Substitutions in a minibinder against SecB

The target is the preprotein translocase subunit SecB from Sphingomonadaceae.

Target sequence: MDPSVYNSLVARAHLRSIRMTTSEFDMKPEALDLDPDAWRNNVVAGVLDSFLEHENGSLYGVFSFKVVCRYGRKRVLSIGATYLASYRIQGACDEGACELFIERVGKVATYPYFRSLVAMLTGQAGLMMQPLPVLSFAPRSIDSAAVLEQGSQTVGTPKRRRLPAK

Starting minibinder sequence: NSDSLNLAEVRLAVEHFLASPDSRDLSPEEIKESFIKIARYLLAGKGLKDARAFIEGNTAYLELIDENGETFILRFDIYEARRRRR

This is the structural model for those sequences.
Amino acid sequence: MDPSVYNSLVARAHLRSIRMTTSEFDMKPEALDLDPDAWRNNVVAGVLDSFLEHENGSLYGVFSFKVVCRYGRKRVLSIGATYLASYRIQGACDEGACELFIERVGKVATYPYFRSLVAMLTGQAGLMMQPLPVLSFAPRSIDSAAVLEQGSQTVGTPKRRRLPAK
Amino acid sequence: NSDSLNLAEVRLAVEHFLASPDSRDLSPEEIKESFIKIARYLLAGKGLKDARAFIEGNTAYLELIDENGETFILRFDIYEARRRRR
């Protein structure tokens, strides 16, 4: 793709909203008896979908974030959420550029919302957990294998979907 | 094709971060760390040598240095970035 096409789209993009659409919180009872500073945390992020409404230039991205906290080999806390980000793009909208924009800018823009959610949920649970890093999507080597459930299947691999006409 | 850094993504992503609810509870040091991490993530493999951030009152600066030592400065008005997301 021509870099000038992408850069032009970026210059014309305006964020309208970022909204959480689903969330999950799973804390094992034994987490309350553990020191969260001894946990290993792994954050996985991905784009579940993106689509463009050509009529009004509305570009949407659906993002998934998940953190899995482990003590030793045991998962003691899991928090996940999905978000819908909405942008308005003024003028022409190249579908490939829109997909790249969602993957690059949309994902980075959405992560702080997940970080804030995790702080809120762990606070509500009475956990003395340190905040997540201010920007982190990279899994730890061993923990990323465990977060992906099994070495034979990489379920957590982010997938980019074709932009539907809707 | 850029003999200079493409800053458009970085500018937009930093503005979105500043507008987010998370940024309102961060220390100045955490805000600067976020700026630097956003730049390094988006400019990975695109000629970025170094990134530094400074905050003076309501003004934030992100200084980006390319492989040739050329410096680019992005300036952000924190109040304006946050106001636009009301």

All structures and all shifts in binding described here are computed predictions, and none has been checked by experiment.

Round 1 applies N6I+E9Y+E30L to the starting binder, the first incumbent, and predicted affinity falls sharply. In the incumbent, binder N6 hydrogen bonds to target N7, and binder E30 forms a salt bridge with target R115. Binder E9, in helix 1, pairs with target R104, hydrogen bonds to target Y6 and lies against target V10 and V105. The variant cannot be placed reliably on the target. Removing both acidic partners of the arginines is a plausible cause, although no substitution is isolated.

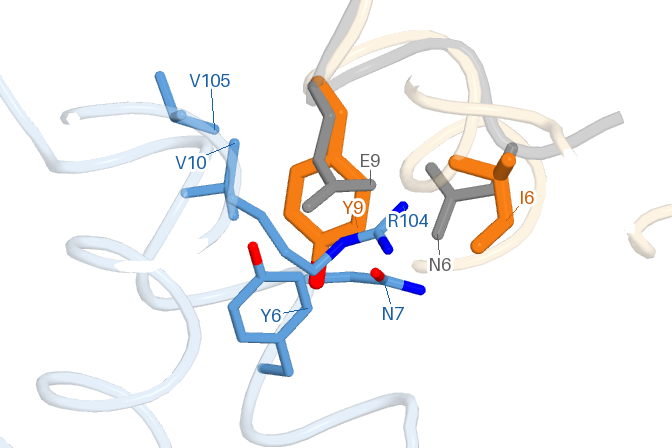
Binder E9Y and N6I are overlaid on the earlier pose near target Y6, N7 and R104, with old side chains gray, new ones orange and target residues blue. In every panel, a dashed line is a polar contact in that particular model; the text goes by what most predictions agree on, which may be fewer bonds.

Round 2 tests D22H+E33D+L42R, which is predicted to bind far more weakly. Beforehand, binder D22 in helix 2 forms a salt bridge with target R115, while in helix 3 binder E33 meets target V134 and binder L42 rests against target R104. No dependable binding mode emerges for the variant. It may suffer both from losing an acid and from placing one arginine beside another.

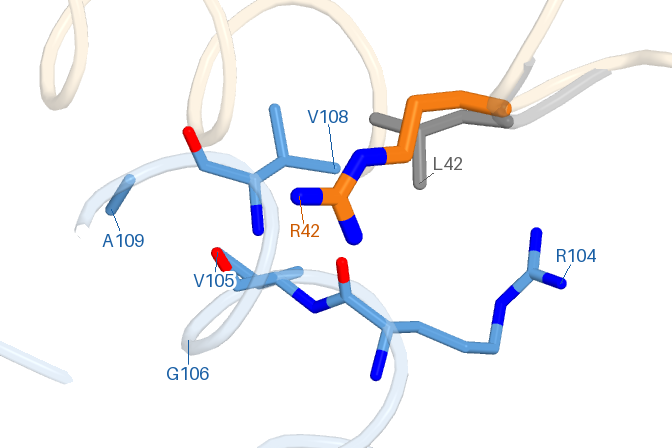
Binder L42R is overlaid on the earlier pose near target R104, V105 and V108.

In round 3, N1S leaves predicted affinity essentially unchanged. Binder N1 only grazes target P3, and the serine makes no lasting contact, so this end of the chain appears to contribute little. The substitution is not kept.

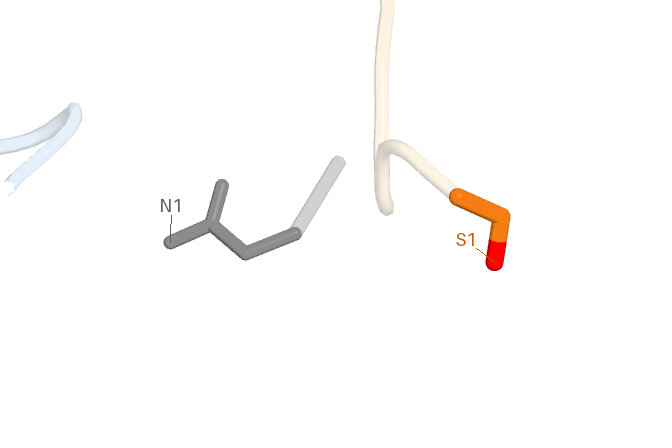
Binder N1S is shown with the old binder overlaid on the new pose and no target residue close enough to draw.

Round 4 introduces S20Q+L42P+R85K, which is expected to reduce affinity greatly. Binder S20 touches target P112 and Y113, whereas the glutamine reaches only P112. Binder P42 retains a backbone hydrogen bond to target R104 but loses the leucine's packing, and binder K85 gives up target L15. The binder shifts, and its D22 no longer packs against target P112 and R115. Proline may distort helix 3, but its effect cannot be separated from the others.

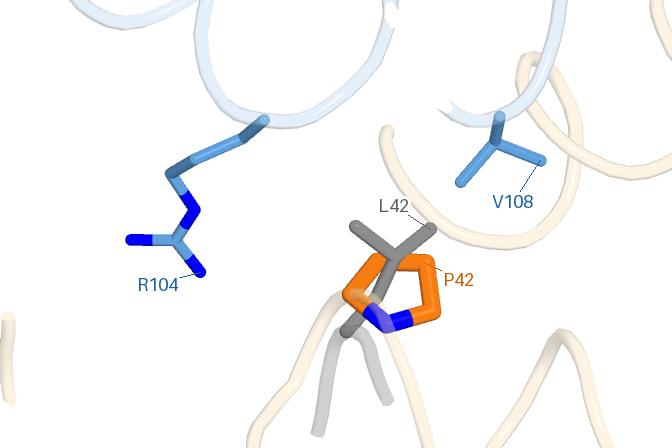
Binder L42P is shown with target R104 and V108.

With N1S+S34N+L42V in round 5, predicted affinity drops steeply. Binder S34 and L42 originally contact target V134 and R104, respectively, and the variant's position is too uncertain to assign new contacts. Since N1S alone is neutral, suspicion falls on the helix 3 substitutions. Asparagine and valine are both modest helix formers, and valine has less reach than leucine.

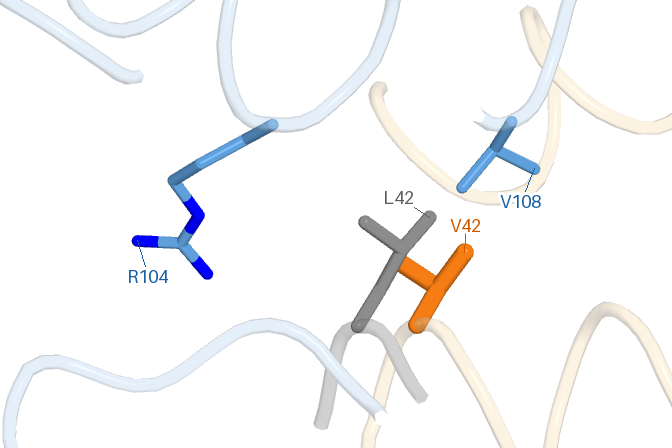
Binder L42V is shown with target R104 and V108.

Round 6 makes L26I, and the variant is predicted to bind about as well as the incumbent, which stays. This binder loop residue brushes target R115 and V134 as leucine, and only R115 as isoleucine. A conservative exchange at the rim seems to be tolerated.

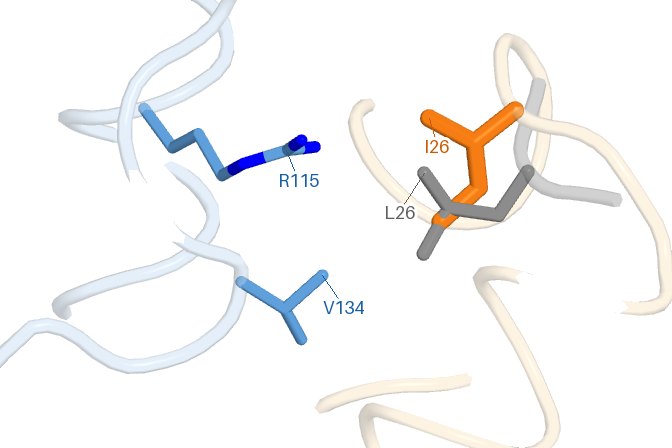
Binder L26I is shown with target R115 and V134.

Round 7 places E9D+L12R+A13K in helix 1, and predicted affinity falls by a wide margin. In the incumbent, binder L12 sits against target F101 and V105, and binder A13 lightly touches target V105 and V108. The variant has no trustworthy modelled complex. Two long cationic side chains probably suit this nonpolar patch poorly, and the shorter aspartate may not reproduce the bonds from binder E9 to target Y6 and R104.

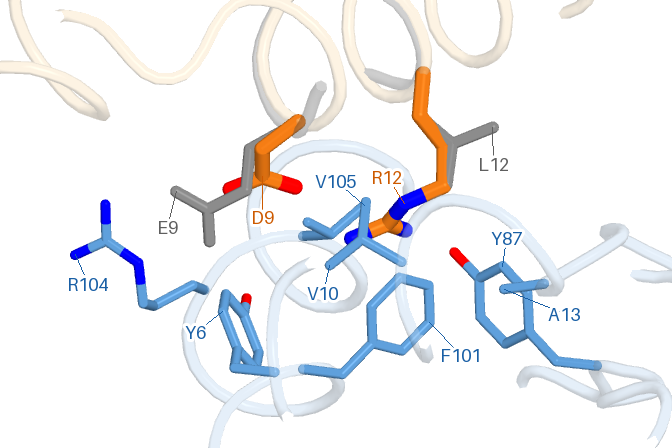
Binder E9D and L12R are overlaid on the earlier pose near target Y6, F101, R104 and V105.

In round 8, L12Y+K37V+L42W is predicted to bind much more weakly. The replaced residues all contact the target: binder L12 at F101 and V105, binder K37 at V134 and L135, and binder L42 at R104. Aromatic rings may be too bulky for the two leucine sites, but the variant's placement is unresolved, so no new contacts support that inference.

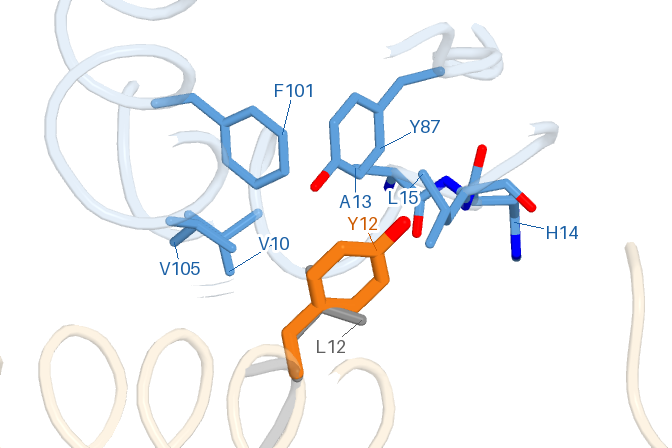
Binder L12Y is overlaid on the earlier pose near target V10, L15, Y87, F101 and V105.

Round 9 tests K37Y alone, and predicted affinity falls. Binder K37 lies along target V134 and L135, while the tyrosine keeps L135 and exchanges V134 for target A138. The flexible hydrocarbon stem of lysine may follow this target loop better than a rigid ring does.

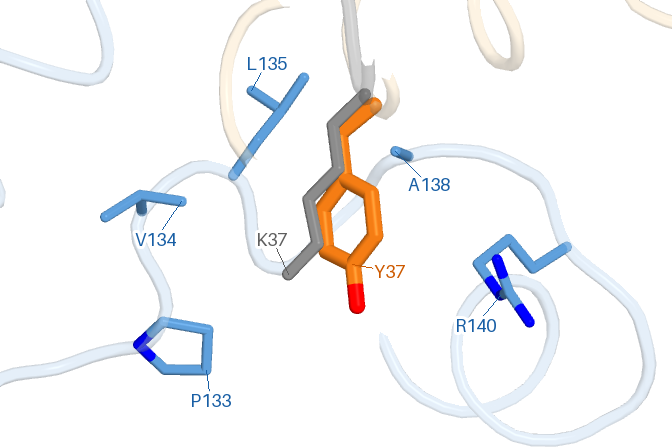
Binder K37Y is shown with target V134, L135 and A138.

Round 10 tests K37W, which is expected to reduce affinity. The tryptophan contacts target L135 and F137 but not V134, and the binder moves. Binder F17 and L26 gain packing on the target loop, but binder L12, D22 and E33 lose theirs on target V105, R115 and V134, respectively. With both aromatic replacements, new contacts apparently fail to repay what is given up.

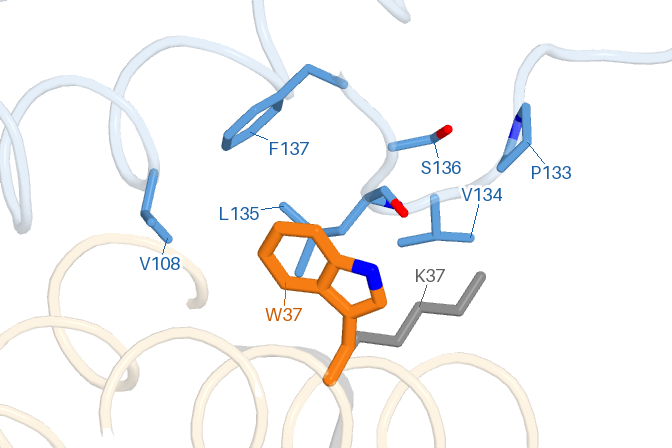
Binder K37W is shown with target V134, L135 and F137.

Round 11 tests R86Y, and the variant is predicted to bind more tightly. Binder R86, at the C terminus, has no persistent partner. The tyrosine lies against target L15, R16 and S17 and makes a backbone hydrogen bond to target R19. The gain probably comes from covering this strand, perhaps helped by removing a positive charge near two target arginines. R86Y is carried forward in the new incumbent.

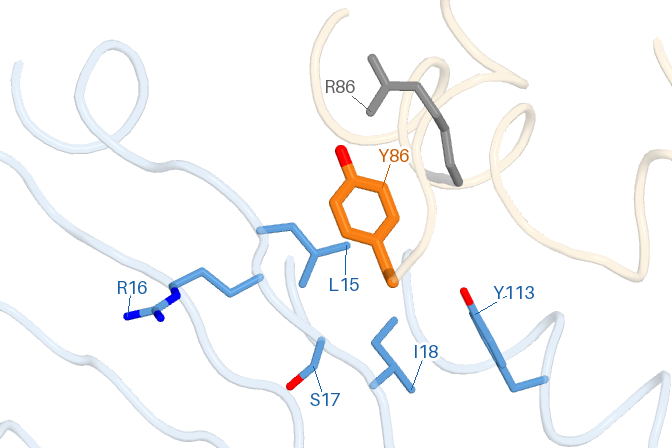
Binder R86Y is shown near target L15, R16 and S17, with the old binder overlaid on the new pose.

Round 12 applies D22W+R85E+Y86E, and predicted affinity falls sharply. Binder W22 touches target P112, Y113 and S116 but cannot form the aspartate's salt bridge to target R115, which pairs with binder E30 in the shifted complex. Neither terminal glutamate holds a target contact. Losing the tyrosine likely explains part of the decline, and charge complementary to the strand's arginines does not appear to replace its packing.

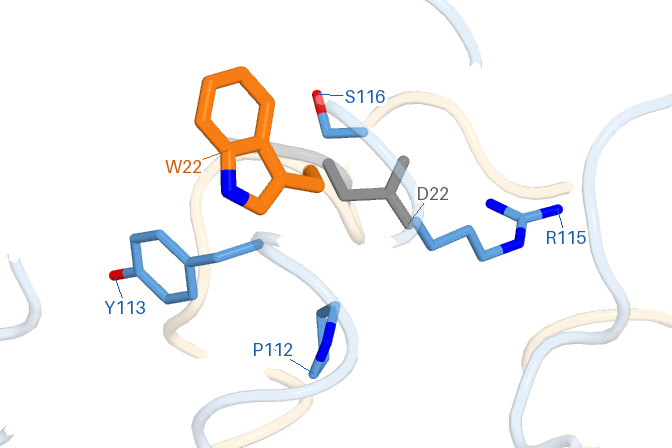
Binder D22W is shown with target P112, Y113, R115 and S116.

In round 13, S4D has no appreciable effect on predicted affinity and is not retained. Neither residue at this binder loop position engages the target steadily. A contact between binder A44 and target P139 disappears without evident cost.

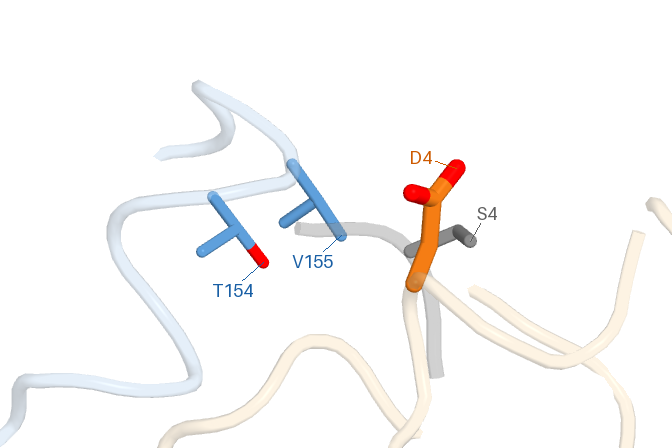
Binder S4D is shown near target T154 and V155, with the old binder overlaid on the new pose.

Round 14 combines A13V+S20Y+Y41D, which is predicted to bind far more weakly. Binder V13 packs against target V108, and binder Y20 adds a hydrogen bond to target S116. However, binder Y41 in helix 3 spans target V108, L135, F137, A138 and P139 and hydrogen bonds to target K107, whereas the aspartate merely skims L135 and F137. The binder also shifts, loosening contacts at its H16, P21 and D22. Exchanging a ring for a short charged group on a nonpolar surface is the likeliest cause, though it is not tested alone.

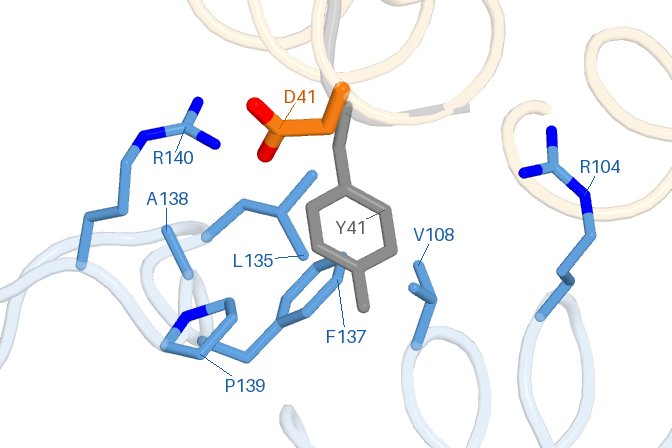
Binder Y41D is shown with target V108, L135, F137, A138 and P139.

Round 15 makes S34F, and predicted affinity holds about level. The phenylalanine keeps the serine's contact with target V134 and extends to target P112 and R115, while binder A44 leaves target P139. There seems to be room for a ring here, but the added contact brings no clear benefit, and the incumbent stands.

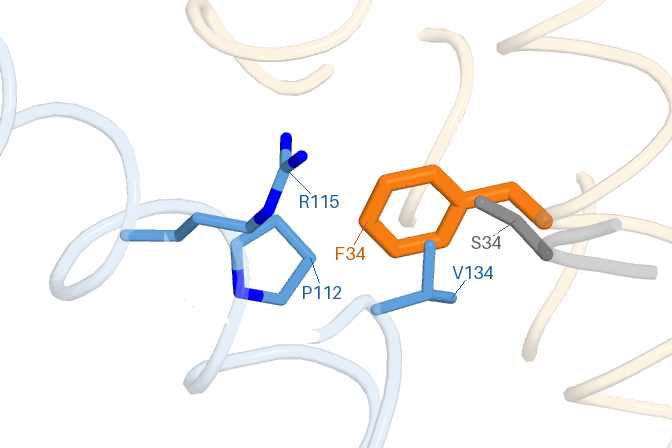
Binder S34F is shown with target P112, R115 and V134.

Round 16 introduces F17Y+S34A+R40Q, which is expected to enhance affinity. Binder Y17, in helix 1, preserves the ring's packing against target P112 and adds a hydrogen bond to the backbone of target V134. Binder A34 still touches V134 and may stabilize helix 3, while binder position 40 has no stable contact before or after. Elsewhere, binder A13 settles against target V108, binder D22 reaches target S116 and binder E30 regains its salt bridge to target R115, although some packing at binder A8, L12 and A44 is lost. The new hydrogen bond is an attractive explanation, but the gain belongs to the set, and all three substitutions enter the incumbent.

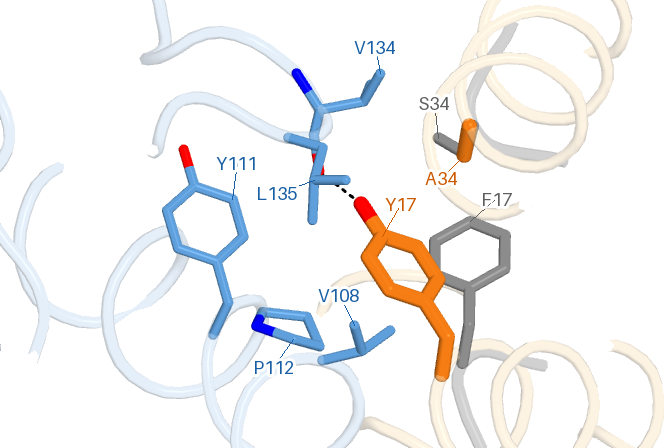
Binder F17Y and S34A are shown with target V108, P112, V134 and L135.

In round 17, L26P lowers predicted affinity. Binder L26 makes only glancing contact with target R115 and V134, and the proline makes none that lasts. The binder nevertheless repositions, losing the hydrogen bond from its Y17 to target V134, along with packing at target V108 and S116. Because isoleucine is tolerated here in round 6, proline's restricted backbone probably acts by reshaping the loop.

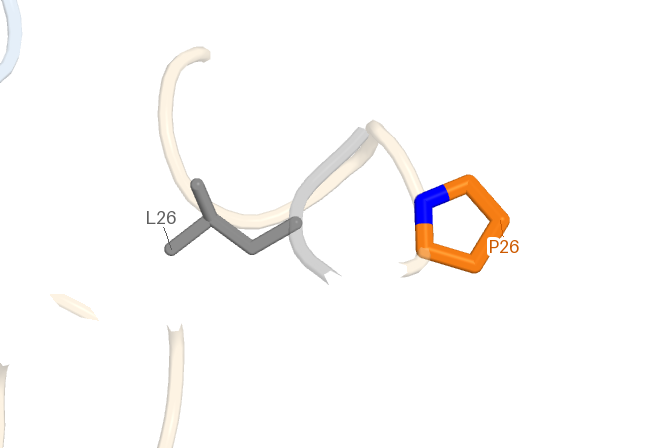
Binder L26P is shown with the old binder overlaid on the new pose and no target residue within drawing range.

Round 18 tests D50E, and predicted affinity is about the same. This position in binder strand 1 makes no sustained target contact with either acid, and the incumbent is kept.

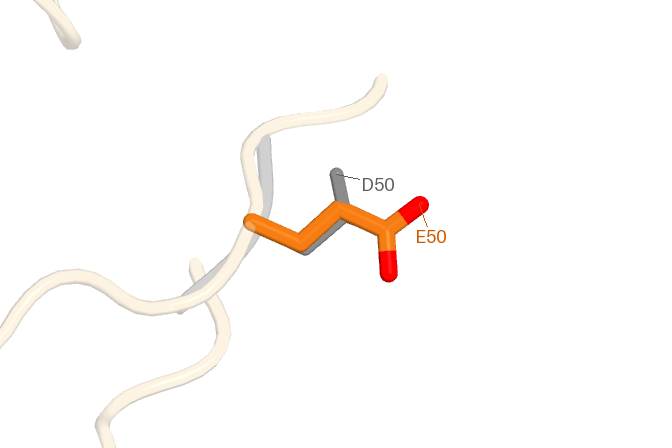
Binder D50E is shown with no target residue near enough to draw.

The best design is the round 16 variant, which carries F17Y+S34A+R40Q+R86Y. It is predicted to bind far more tightly than the starting binder, and its interface is modelled with confidence.

Final sequence: NSDSLNLAEVRLAVEHYLASPDSRDLSPEEIKEAFIKIAQYLLAGKGLKDARAFIEGNTAYLELIDENGETFILRFDIYEARRRRY

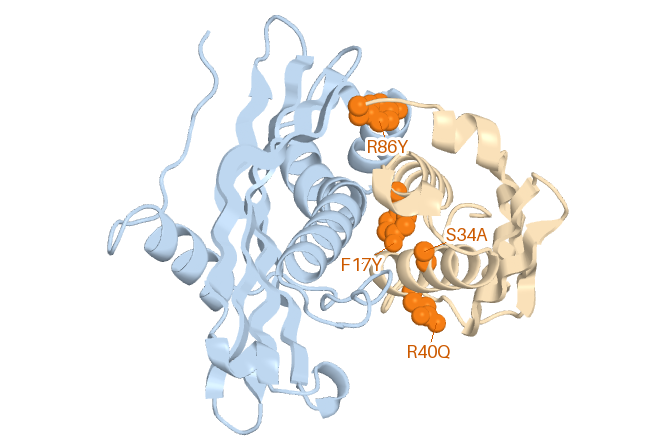
The whole final complex is shown with the target pale blue, the binder pale orange and the side chains that differ from the start as orange spheres.

The predictions favor a binder that covers the nonpolar face of the target's helices and supplies acids to the flanking arginines. Binder L12 meets target F101, binder A13, I38 and Y41 gather around target V108, and binder H16 hydrogen bonds to target Y87. Binder E9 pairs with target R104, against which binder L42 packs, and binder D22 and E30 pair with target R115. Support for these positions comes from modelled contacts and combined substitutions, so their individual weights are uncertain. At the edges, the predictions favor tyrosine at binder position 86 against the target strand, lysine over tyrosine or tryptophan at 37, and Y17 together with A34 and Q40, with the hydroxyl available to the target loop's backbone.

The predictions disfavor proline at binder position 26, as well as combinations that remove the paired acids, put charges at 12, 13 or 41, or replace L42. Mild changes at binder positions 1, 4, 26 and 50 make little difference, and a larger side chain that simply touches more of the target, as at 34, does not by itself raise predicted affinity.